# Design review of a minibinder against a Morganellaceae tail fiber assembly protein

The surface that the binder covers on this Morganellaceae tail fiber assembly protein is one face of a helix, where small alanines lie among larger polar and charged side chains, together with a nearby loop. All structures and outcomes here are computed, so experiments might show different effects on binding.

Target sequence: MYAINYYYNENHPLRVYTGSAEANKDSHAPRNALRVEPDFKDGFYPCEQAGAWVLVPDYRGTKVYDLITAQESEIKDLGELPDGVTTIAPDVEFPKWSGKKWVTDKSAKKESDVATAEAKKQYLIAEVQTETQMLQTKRSLKRIKPAEMGLLNAWLDYLDLLEAVDASTAPDIDWPVKPVA

Starting binder: DKQEIKFMALAALFIMQKLQKKIKNTKDPKKKEKYARKLEIYFQKLASNPEMLEFVIEWLKKNQ

The two are predicted to dock like this:
């Protein structure tokens, strides 16, 4: 019959349990072991403190979300959950932590809607230049036909409407309709 | 759909440009950190979507 040493990593800050092995019954436990078996409990991990096993919370592998950025990460260390995270996953656009749950940051949503409208406006204006380049060349060389002049004028009327769009009123914008050939 | 992806990519670019300006102009270290975290979020959205990233690069070449 043998005694059992229950070892811990004495160099780890939490002095974590590392395993067991048979030992001579007539010997004392080494300084990095106890002769008492750790108590194992779901959600905890045994660590040595003052000659006894203490159960430390074990959230390792748990997904957490930064309260400021909503960025997902995974717990890697033993111990309590760090400050500044939640296990509640964001379920809304532009998430902002209210203290209890994720709510939509209305200011961030408005900023995004305005930037999206500005991007659309600038893209559509650039498209007018591309679509009218040949027509403008024909006009400057006095080779433009009456129907082509009509189309060019329609594109320029559309451009005038685009330039008048106020992106700050997003998302409530009435976008002008492109001419058709 | 595909045209909406283009607008979202440009919106991300414009927001990032505004955040870069705010980071440069603000004196408050806490506000700088806040803006830098927001900038990283938009950068990751753009970088993780090859279609958006390709469009932004193309746009910058044409509209310097």
């Amino acid at each position: 019959m043998y005694a059992i040493n229950y070892y811990y990593n004495e160099n780890h800050p939490l002095r974590v349990y590392t395993g067991s092995a048979e030992a001579n019954k007539d010997s004392h436990a080494p300084r990095n072991a106890l002769r008492v078996e750790p108590d194992f409990k779901d959600g905890f991990y045994p660590c040595e403190q003052a000659g006894a096993w203490v159960l430390v919370p074990d959230y390792r592998g748990t997904k957490v979300y930064d309260l400021i950025t909503a960025q997902e990460s995974e717990i890697k260390d033993l111990g309590e959950l760090p400050d500044g995270v939640t296990t509640i996953a964001p379920d809304v656009e532009f998430p902002k932590w209210s203290g209890k749950k994720w709510v939509t940051d209305k200011s961030a949503k408005k900023e995004s809607d305005v930037a999206t409208a500005e991007a659309k406006k600038q893209y559509l204006i650039a498209e007018v230049q591309t679509e009218t380049q040949m027509l403008q060349t024909k006009r400057s060389l006095k080779r433009i036909k009456p129907a082509e002049m009509g189309l060019l004028n329609a594109w320029l009327d559309y451009l005038d409407l685009l330039e008048a769009v106020d992106a700050s009123t997003a998302p409530d914008i009435d976008w002008p309709v492109k001419p058709v050939a | 759909d595909k045209q909406e992806i283009k607008f979202m990519a440009l919106a991300a670019l414009f927001i990032m440009q505004k955040l870069q300006k705010k980071i440069k102009n603000t004196k408050d270290p806490k506000k700088k950190e806040k803006y830098a975290r927001k900038l990283e979020i938009y950068f990751q959205k753009l970088a993780s979507n090859p279609e958006m990233l390709e469009f932004v690069i193309e746009w910058l070449k044409k509209n310097q």

The binder has 64 residues, and every residue numbered above 64 in this review belongs to the target. At the start, binder helix 1 lies along the target helix, with Lys6, Phe7, Leu10, Ala11, Phe14 and Ile15 covering the stretch from Ser112 to Tyr123. On helix 2, Arg37 forms a salt bridge with Asp66 and joins Ile41 against Thr69. On helix 3, Phe55 meets Tyr123, while Trp59 rests on Gln122 and Ala126. Each step applies one or more replacements to the template, meaning the best design so far, and is judged against it.

1. F14N puts a small amide in place of a helix 1 ring that rests on the target's Ala119 and Gln122. The modelled interface is about as good as before, and the template stays. Asn14 finds no lasting partner, and the binder shifts, losing some helix 1 contacts while Lys38 gains a salt bridge to Glu111. The gains may offset the losses.

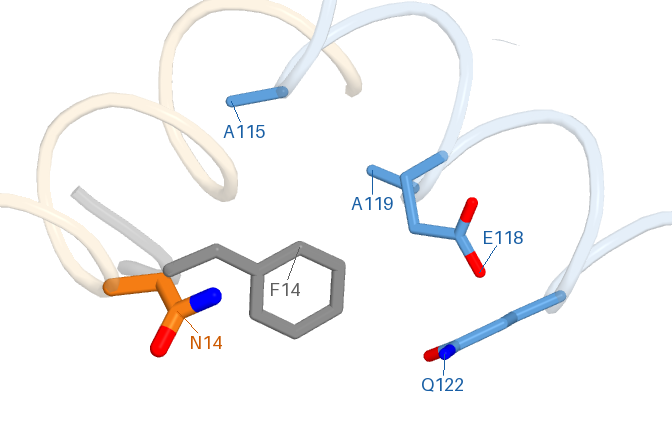
F14N beside target Ala115, Glu118, Ala119 and Gln122, with the old side chain in gray, the new one in orange and target residues in blue. These views use one predicted model apiece and draw its polar contacts as dashes; the text counts only contacts that most of the models share.

2. A11G removes the methyl group with which helix 1 meets the target's Ala115 and Thr116. The modelled interface improves greatly, and this design becomes the template. Gly11 only grazes Ala115, Thr116 and Ala119, but the binder shifts so that Ile15 and Lys38 engage Glu111 and Gln44 reaches Gln71. Lys6 loses its packing against Tyr123, and Arg37 leaves Thr69. Glycine usually costs helix stability, so the likely benefit is steric: even a methyl may keep the two helices from settling together.

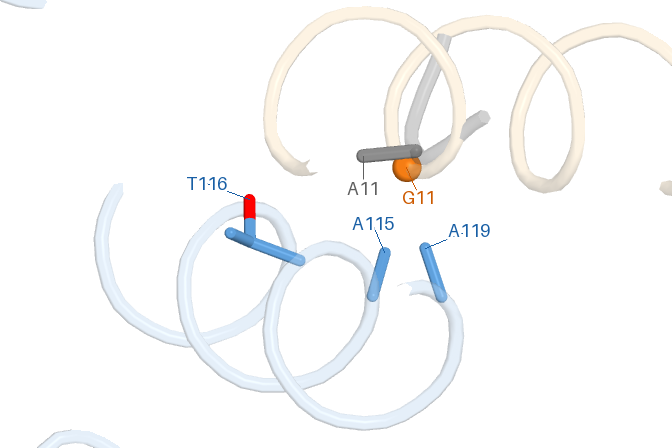
A11G facing target Ala115, Thr116 and Ala119.

3. F14A+K38R+Q44A alters the ring lying on Ala119, the lysine paired with Glu111 and the glutamine touching Gln71. Predicted binding is essentially unchanged, and none of the replacements is kept. Arg38 preserves the salt bridge, while neither alanine holds a contact. A positive charge of either kind seems to serve at position 38, and the two lost contacts probably matter little.

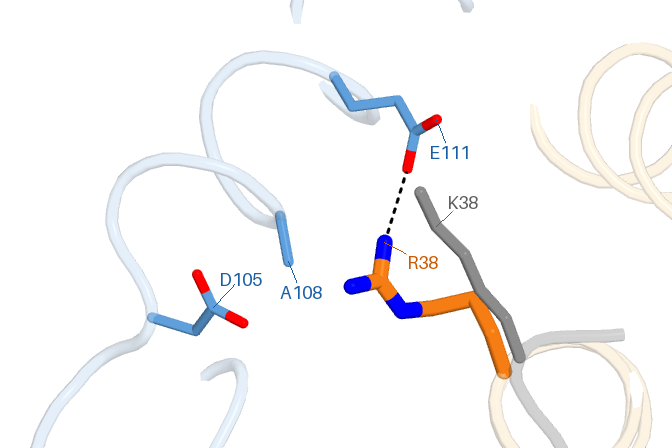
K38R with target Asp105, Ala108 and Glu111.

4. F7V+Y42M+K45W changes Phe7, which lies against Lys120 and Tyr123, and two helix 2 residues that brush Phe94. Tyr42 also skims Ala108, Glu111 and Ser112. The variant is expected to be a weaker binder and is dropped. It docks differently, with Trp45 on Ser112, Ala115, Thr116 and Ala119, Met42 just reaching Glu118, and Val7 keeping the old partners. The bulky indole may compete with helix 1 for the same surface, though no single replacement can be blamed.

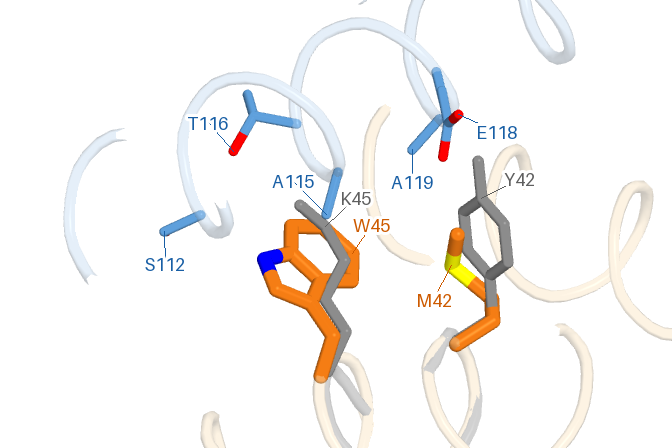
K45W and Y42M near target Ser112, Ala115, Thr116, Glu118 and Ala119, with the old binder laid onto the new pose.

5. F14R+I41Q+M52R replaces Phe14, which sits on Ala119, Ile41, which lightly touches Ile68 and Thr69, and Met52, which has no regular target partner. The modelled interface deteriorates sharply, so the template stands. The binder can no longer be placed with confidence, leaving no new contacts to interpret. Making a hydrophobic residue polar or charged on each helix may disturb the binder's own packing as well as its binding face.

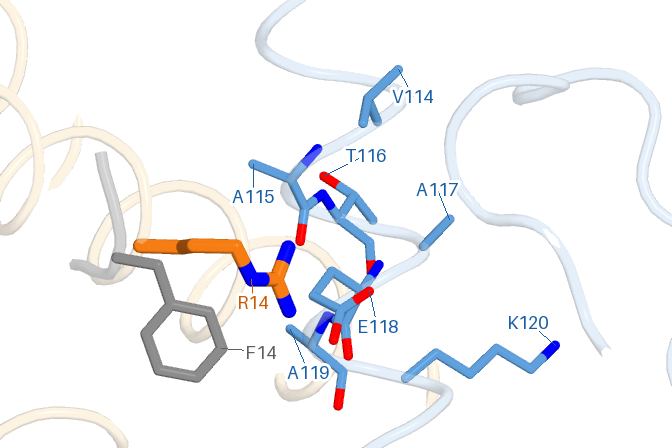
F14R beside the target helix from Val114 to Lys120, with the variant laid onto the earlier design's pose.

6. F7L+R37F+F55L exchanges the ring on Lys120 and Tyr123, the arginine against Ile68, and a helix 3 ring that now makes no consistent target contact. A much weaker binder is expected, and the set is discarded. No reliable binding arrangement emerges. This step and step 4 both remove Phe7, which suggests that its ring matters, but each includes other replacements that could be responsible.

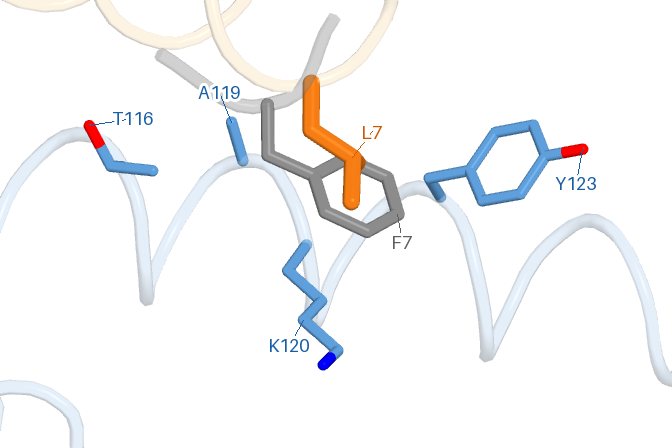
F7L with target Thr116, Ala119, Lys120 and Tyr123.

7. I41R places a long, charged side chain where isoleucine just reaches Ile68 and Thr69. The modelled interface holds level, and Ile41 stays. Arg41 donates a hydrogen bond to the backbone of the target's Pro95. That bond may only repay the cost of taking a flexible, well-hydrated group out of water.

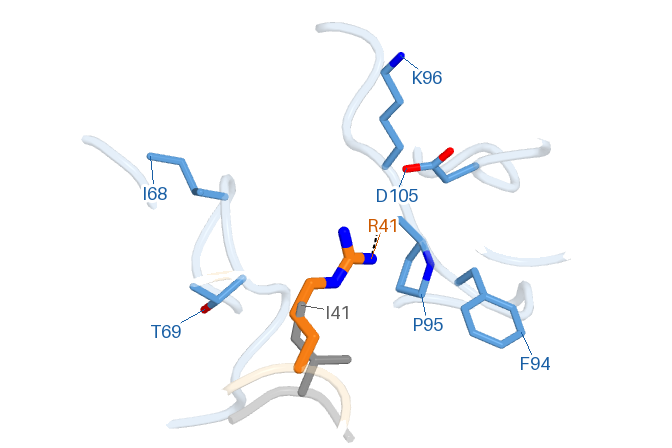
I41R among target Ile68, Thr69, Phe94, Pro95, Lys96 and Asp105.

8. L10F+F14S+F55Y changes both helix 1 residues that rest on Ala119 and adds a hydroxyl to Phe55, which lacks a stable partner. The variant is expected to bind about as well as the template and is not adopted. Phe10 touches Ala119 only lightly, and Ser14 and Tyr55 make no persistent contact. As in steps 1 and 3, the ring at position 14 appears dispensable.

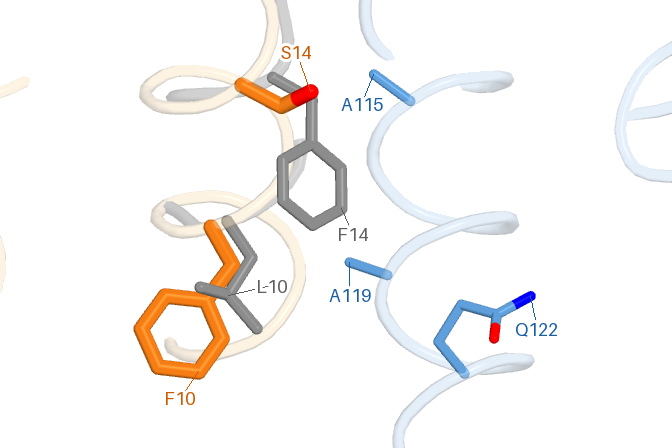
F14S and L10F opposite target Ala115, Ala119 and Gln122.

9. L10F alone enlarges the leucine lying on Ala119. There is no appreciable change in the modelled interface, and Leu10 remains. The ring makes only glancing contact with Ala119, so its extra hydrophobic surface apparently goes unused.

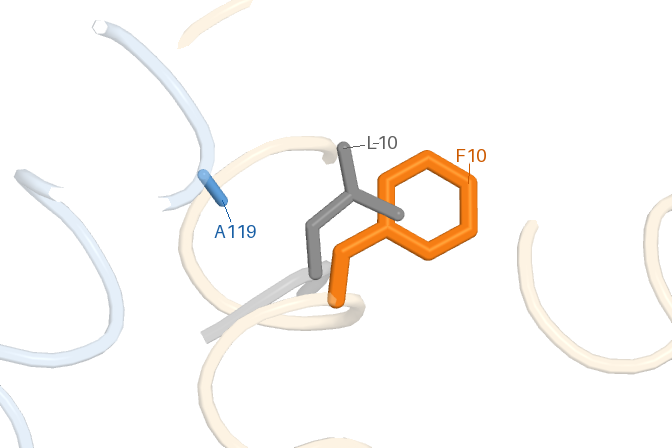
L10F next to target Ala119.

10. M8K turns a helix 1 methionine that leans on Thr116 into a lysine. This design is expected to be a stronger binder and becomes the template. Lys8 hardly reaches Thr116 and has no salt bridge in this structure, so its direct contacts do not explain the gain.

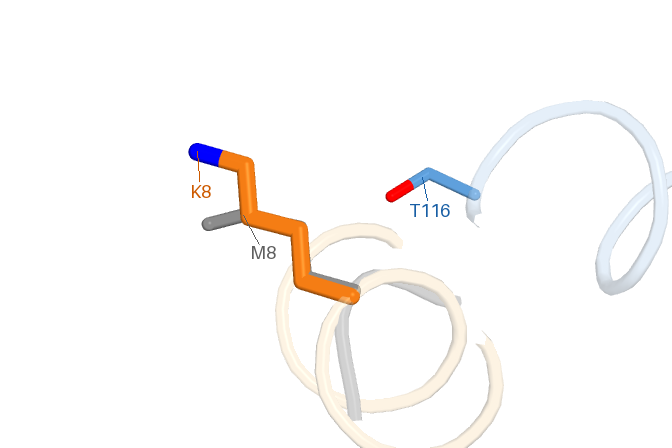
M8K beside target Thr116.

11. A12L+Q44N+K45T enlarges Ala12, which has no regular target contact, and shortens Gln44 and Lys45, which skim Gln71 and Phe94 respectively. The modelled interface improves, and all three replacements enter the template. Leu12 and Thr45 both settle against Phe94, while Asn44 hydrogen bonds to Gln71 and the backbone of Thr69. Along helix 1, Gln3 gains a hydrogen bond to Tyr123, and salt bridges join Glu4 to Lys120 and Lys8 to Glu93. Leu10 and Phe14 leave Ala119, and Phe14 also leaves Gln122. Covering the Phe94 ring while adding polar anchors plausibly accounts for the gain, although the credit cannot be divided among the three.

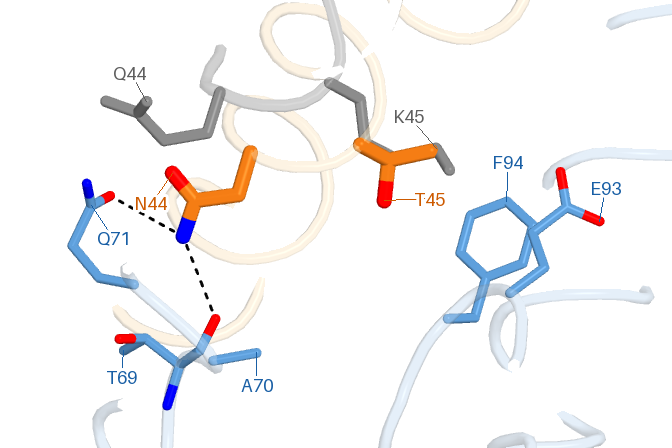
Q44N and K45T with target Thr69, Ala70, Gln71, Glu93 and Phe94.

12. K8N substitutes a short, neutral amide for the lysine paired with Glu93. The result is expected to be a weaker binder, so Lys8 is retained. Asn8 hydrogen bonds to Thr116, but the bridge to Glu93 disappears, as does the one between Glu4 and Lys120. A neutral hydrogen bond seems a poor exchange for those charge pairs.

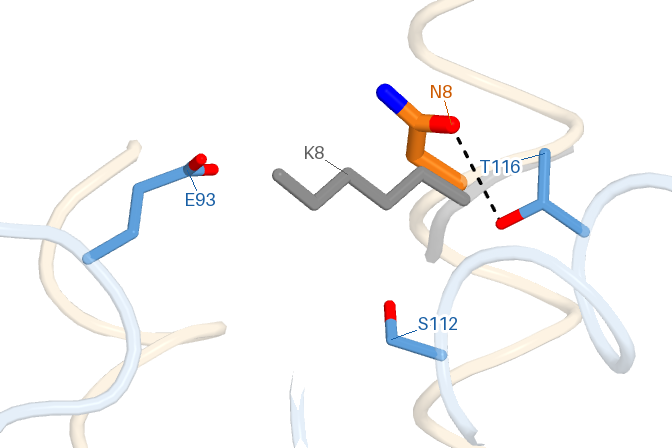
K8N near target Glu93, Ser112 and Thr116.

13. R37E reverses the charge of the helix 2 residue lying against Ile68. The modelled interface neither improves nor deteriorates, and the template keeps Arg37. Glu37 rests on both Ile68 and Thr69, which suggests that contact here depends more on the side chain's carbon stem than on its charge.

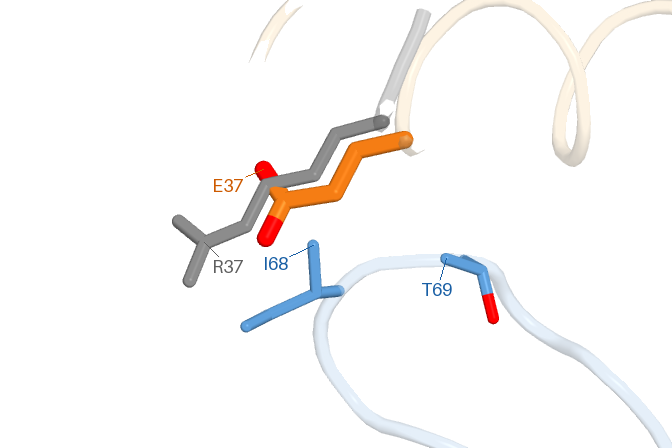
R37E alongside target Ile68 and Thr69.

14. I15R introduces arginine where a branched hydrophobic side chain meets Glu111 and Ala115. The modelled interface deteriorates severely, and the replacement is rejected. Arg15 lies against Glu111, Ser112 and Ala115 without forming a salt bridge. Leu10 and Phe14 return to the target helix, while Gln3, Glu4 and Lys8 lose their bonds to Tyr123, Lys120 and Glu93. Accommodating the long, charged group probably moves helix 1 enough to break polar contacts several turns away.

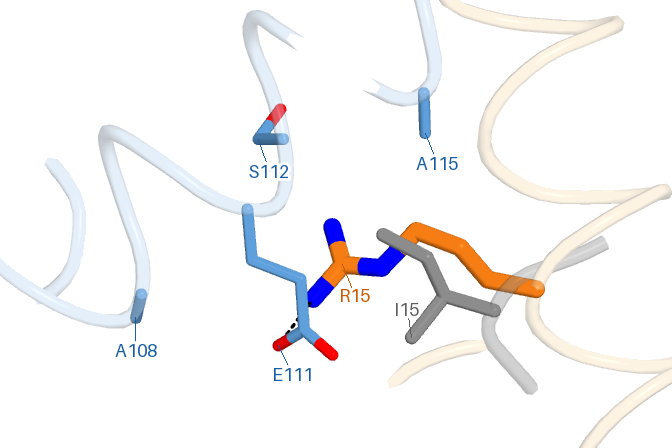
I15R with target Ala108, Glu111, Ser112 and Ala115.

15. I15L swaps the same isoleucine, on Glu111 and Ala115, for its isomer. Expected binding stays about the same, and Ile15 is kept. Leu15 has the same partners. Taken with step 14, this suggests that the site suits a medium-sized aliphatic group and is indifferent to where it branches.

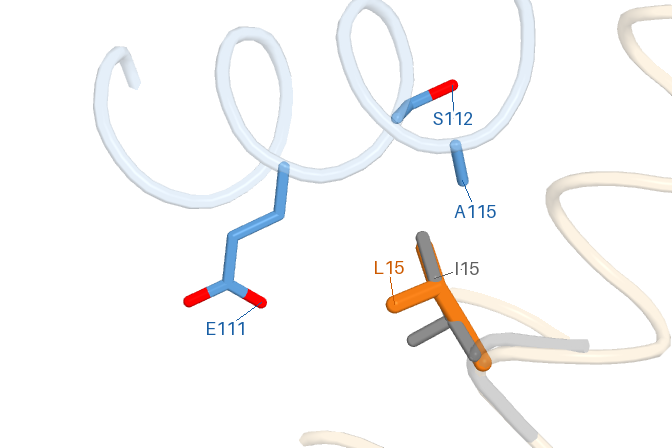
I15L facing target Glu111, Ser112 and Ala115.

16. L12F puts an aromatic ring in place of the leucine against the target's Phe94. The prediction is for a weaker binder, and Leu12 stays. Phe12 still meets Phe94 and Leu10 regains Ala119, but helix 2 loosens: Tyr42 leaves Ala108, Asn44 loses its bond to the Thr69 backbone, and Thr45 comes off Phe94. The larger ring likely crowds a patch that the two binder helices share.

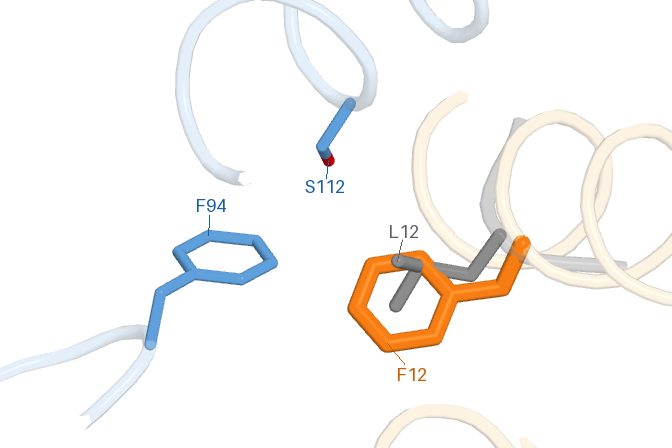
L12F beside target Phe94 and Ser112.

17. K8A trims the lysine that pairs with Glu93 to a methyl group. The modelled interface deteriorates, leaving the template as it is. Ala8 only brushes Thr116 and cannot form the salt bridge. Methionine, asparagine and alanine all fare worse than lysine here, which points to the value of a positive charge with long reach.

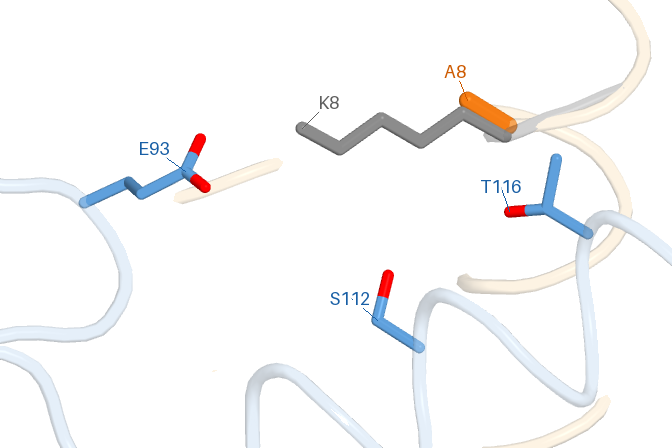
K8A with target Glu93, Ser112 and Thr116.

The best design overall is the template from step 11, carrying M8K+A11G+A12L+Q44N+K45T. Its interface is predicted with confidence, and it is expected to be a much stronger binder than the starting design.

Final binder: DKQEIKFKALGLLFIMQKLQKKIKNTKDPKKKEKYARKLEIYFNTLASNPEMLEFVIEWLKKNQ

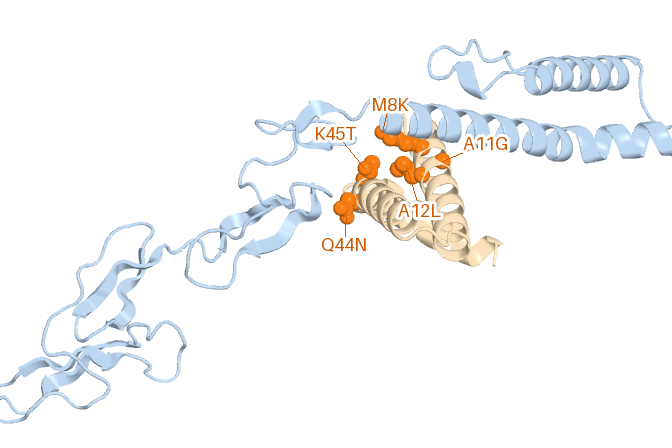
The whole final complex, with the target in pale blue, the binder in pale orange and the side chains that differ from the start as orange spheres.

Along the target helix, the predictions favor a close fit, with glycine at binder position 11 and isoleucine or leucine at 15. Phe7, against Lys120 and Tyr123, is worth preserving, although it is never replaced alone. Around the target's Phe94, they favor leucine at 12, accompanied by Tyr42 and Thr45. The best-supported polar contact is Lys8 with Glu93. Others link Gln3 to Tyr123, Glu4 to Lys120, lysine or arginine at 38 to Glu111, and Asn44 to Thr69 and Gln71, though their separate contributions are unknown.

Positions 10, 14, 37 and 41 accept some quite different side chains with little predicted effect. The predictions argue against arginine at 15, phenylalanine at 12 and a neutral residue at 8, and against the combinations in steps 4, 5 and 6. A replacement that keeps its own contacts can still undo others, so each is best judged across the whole interface.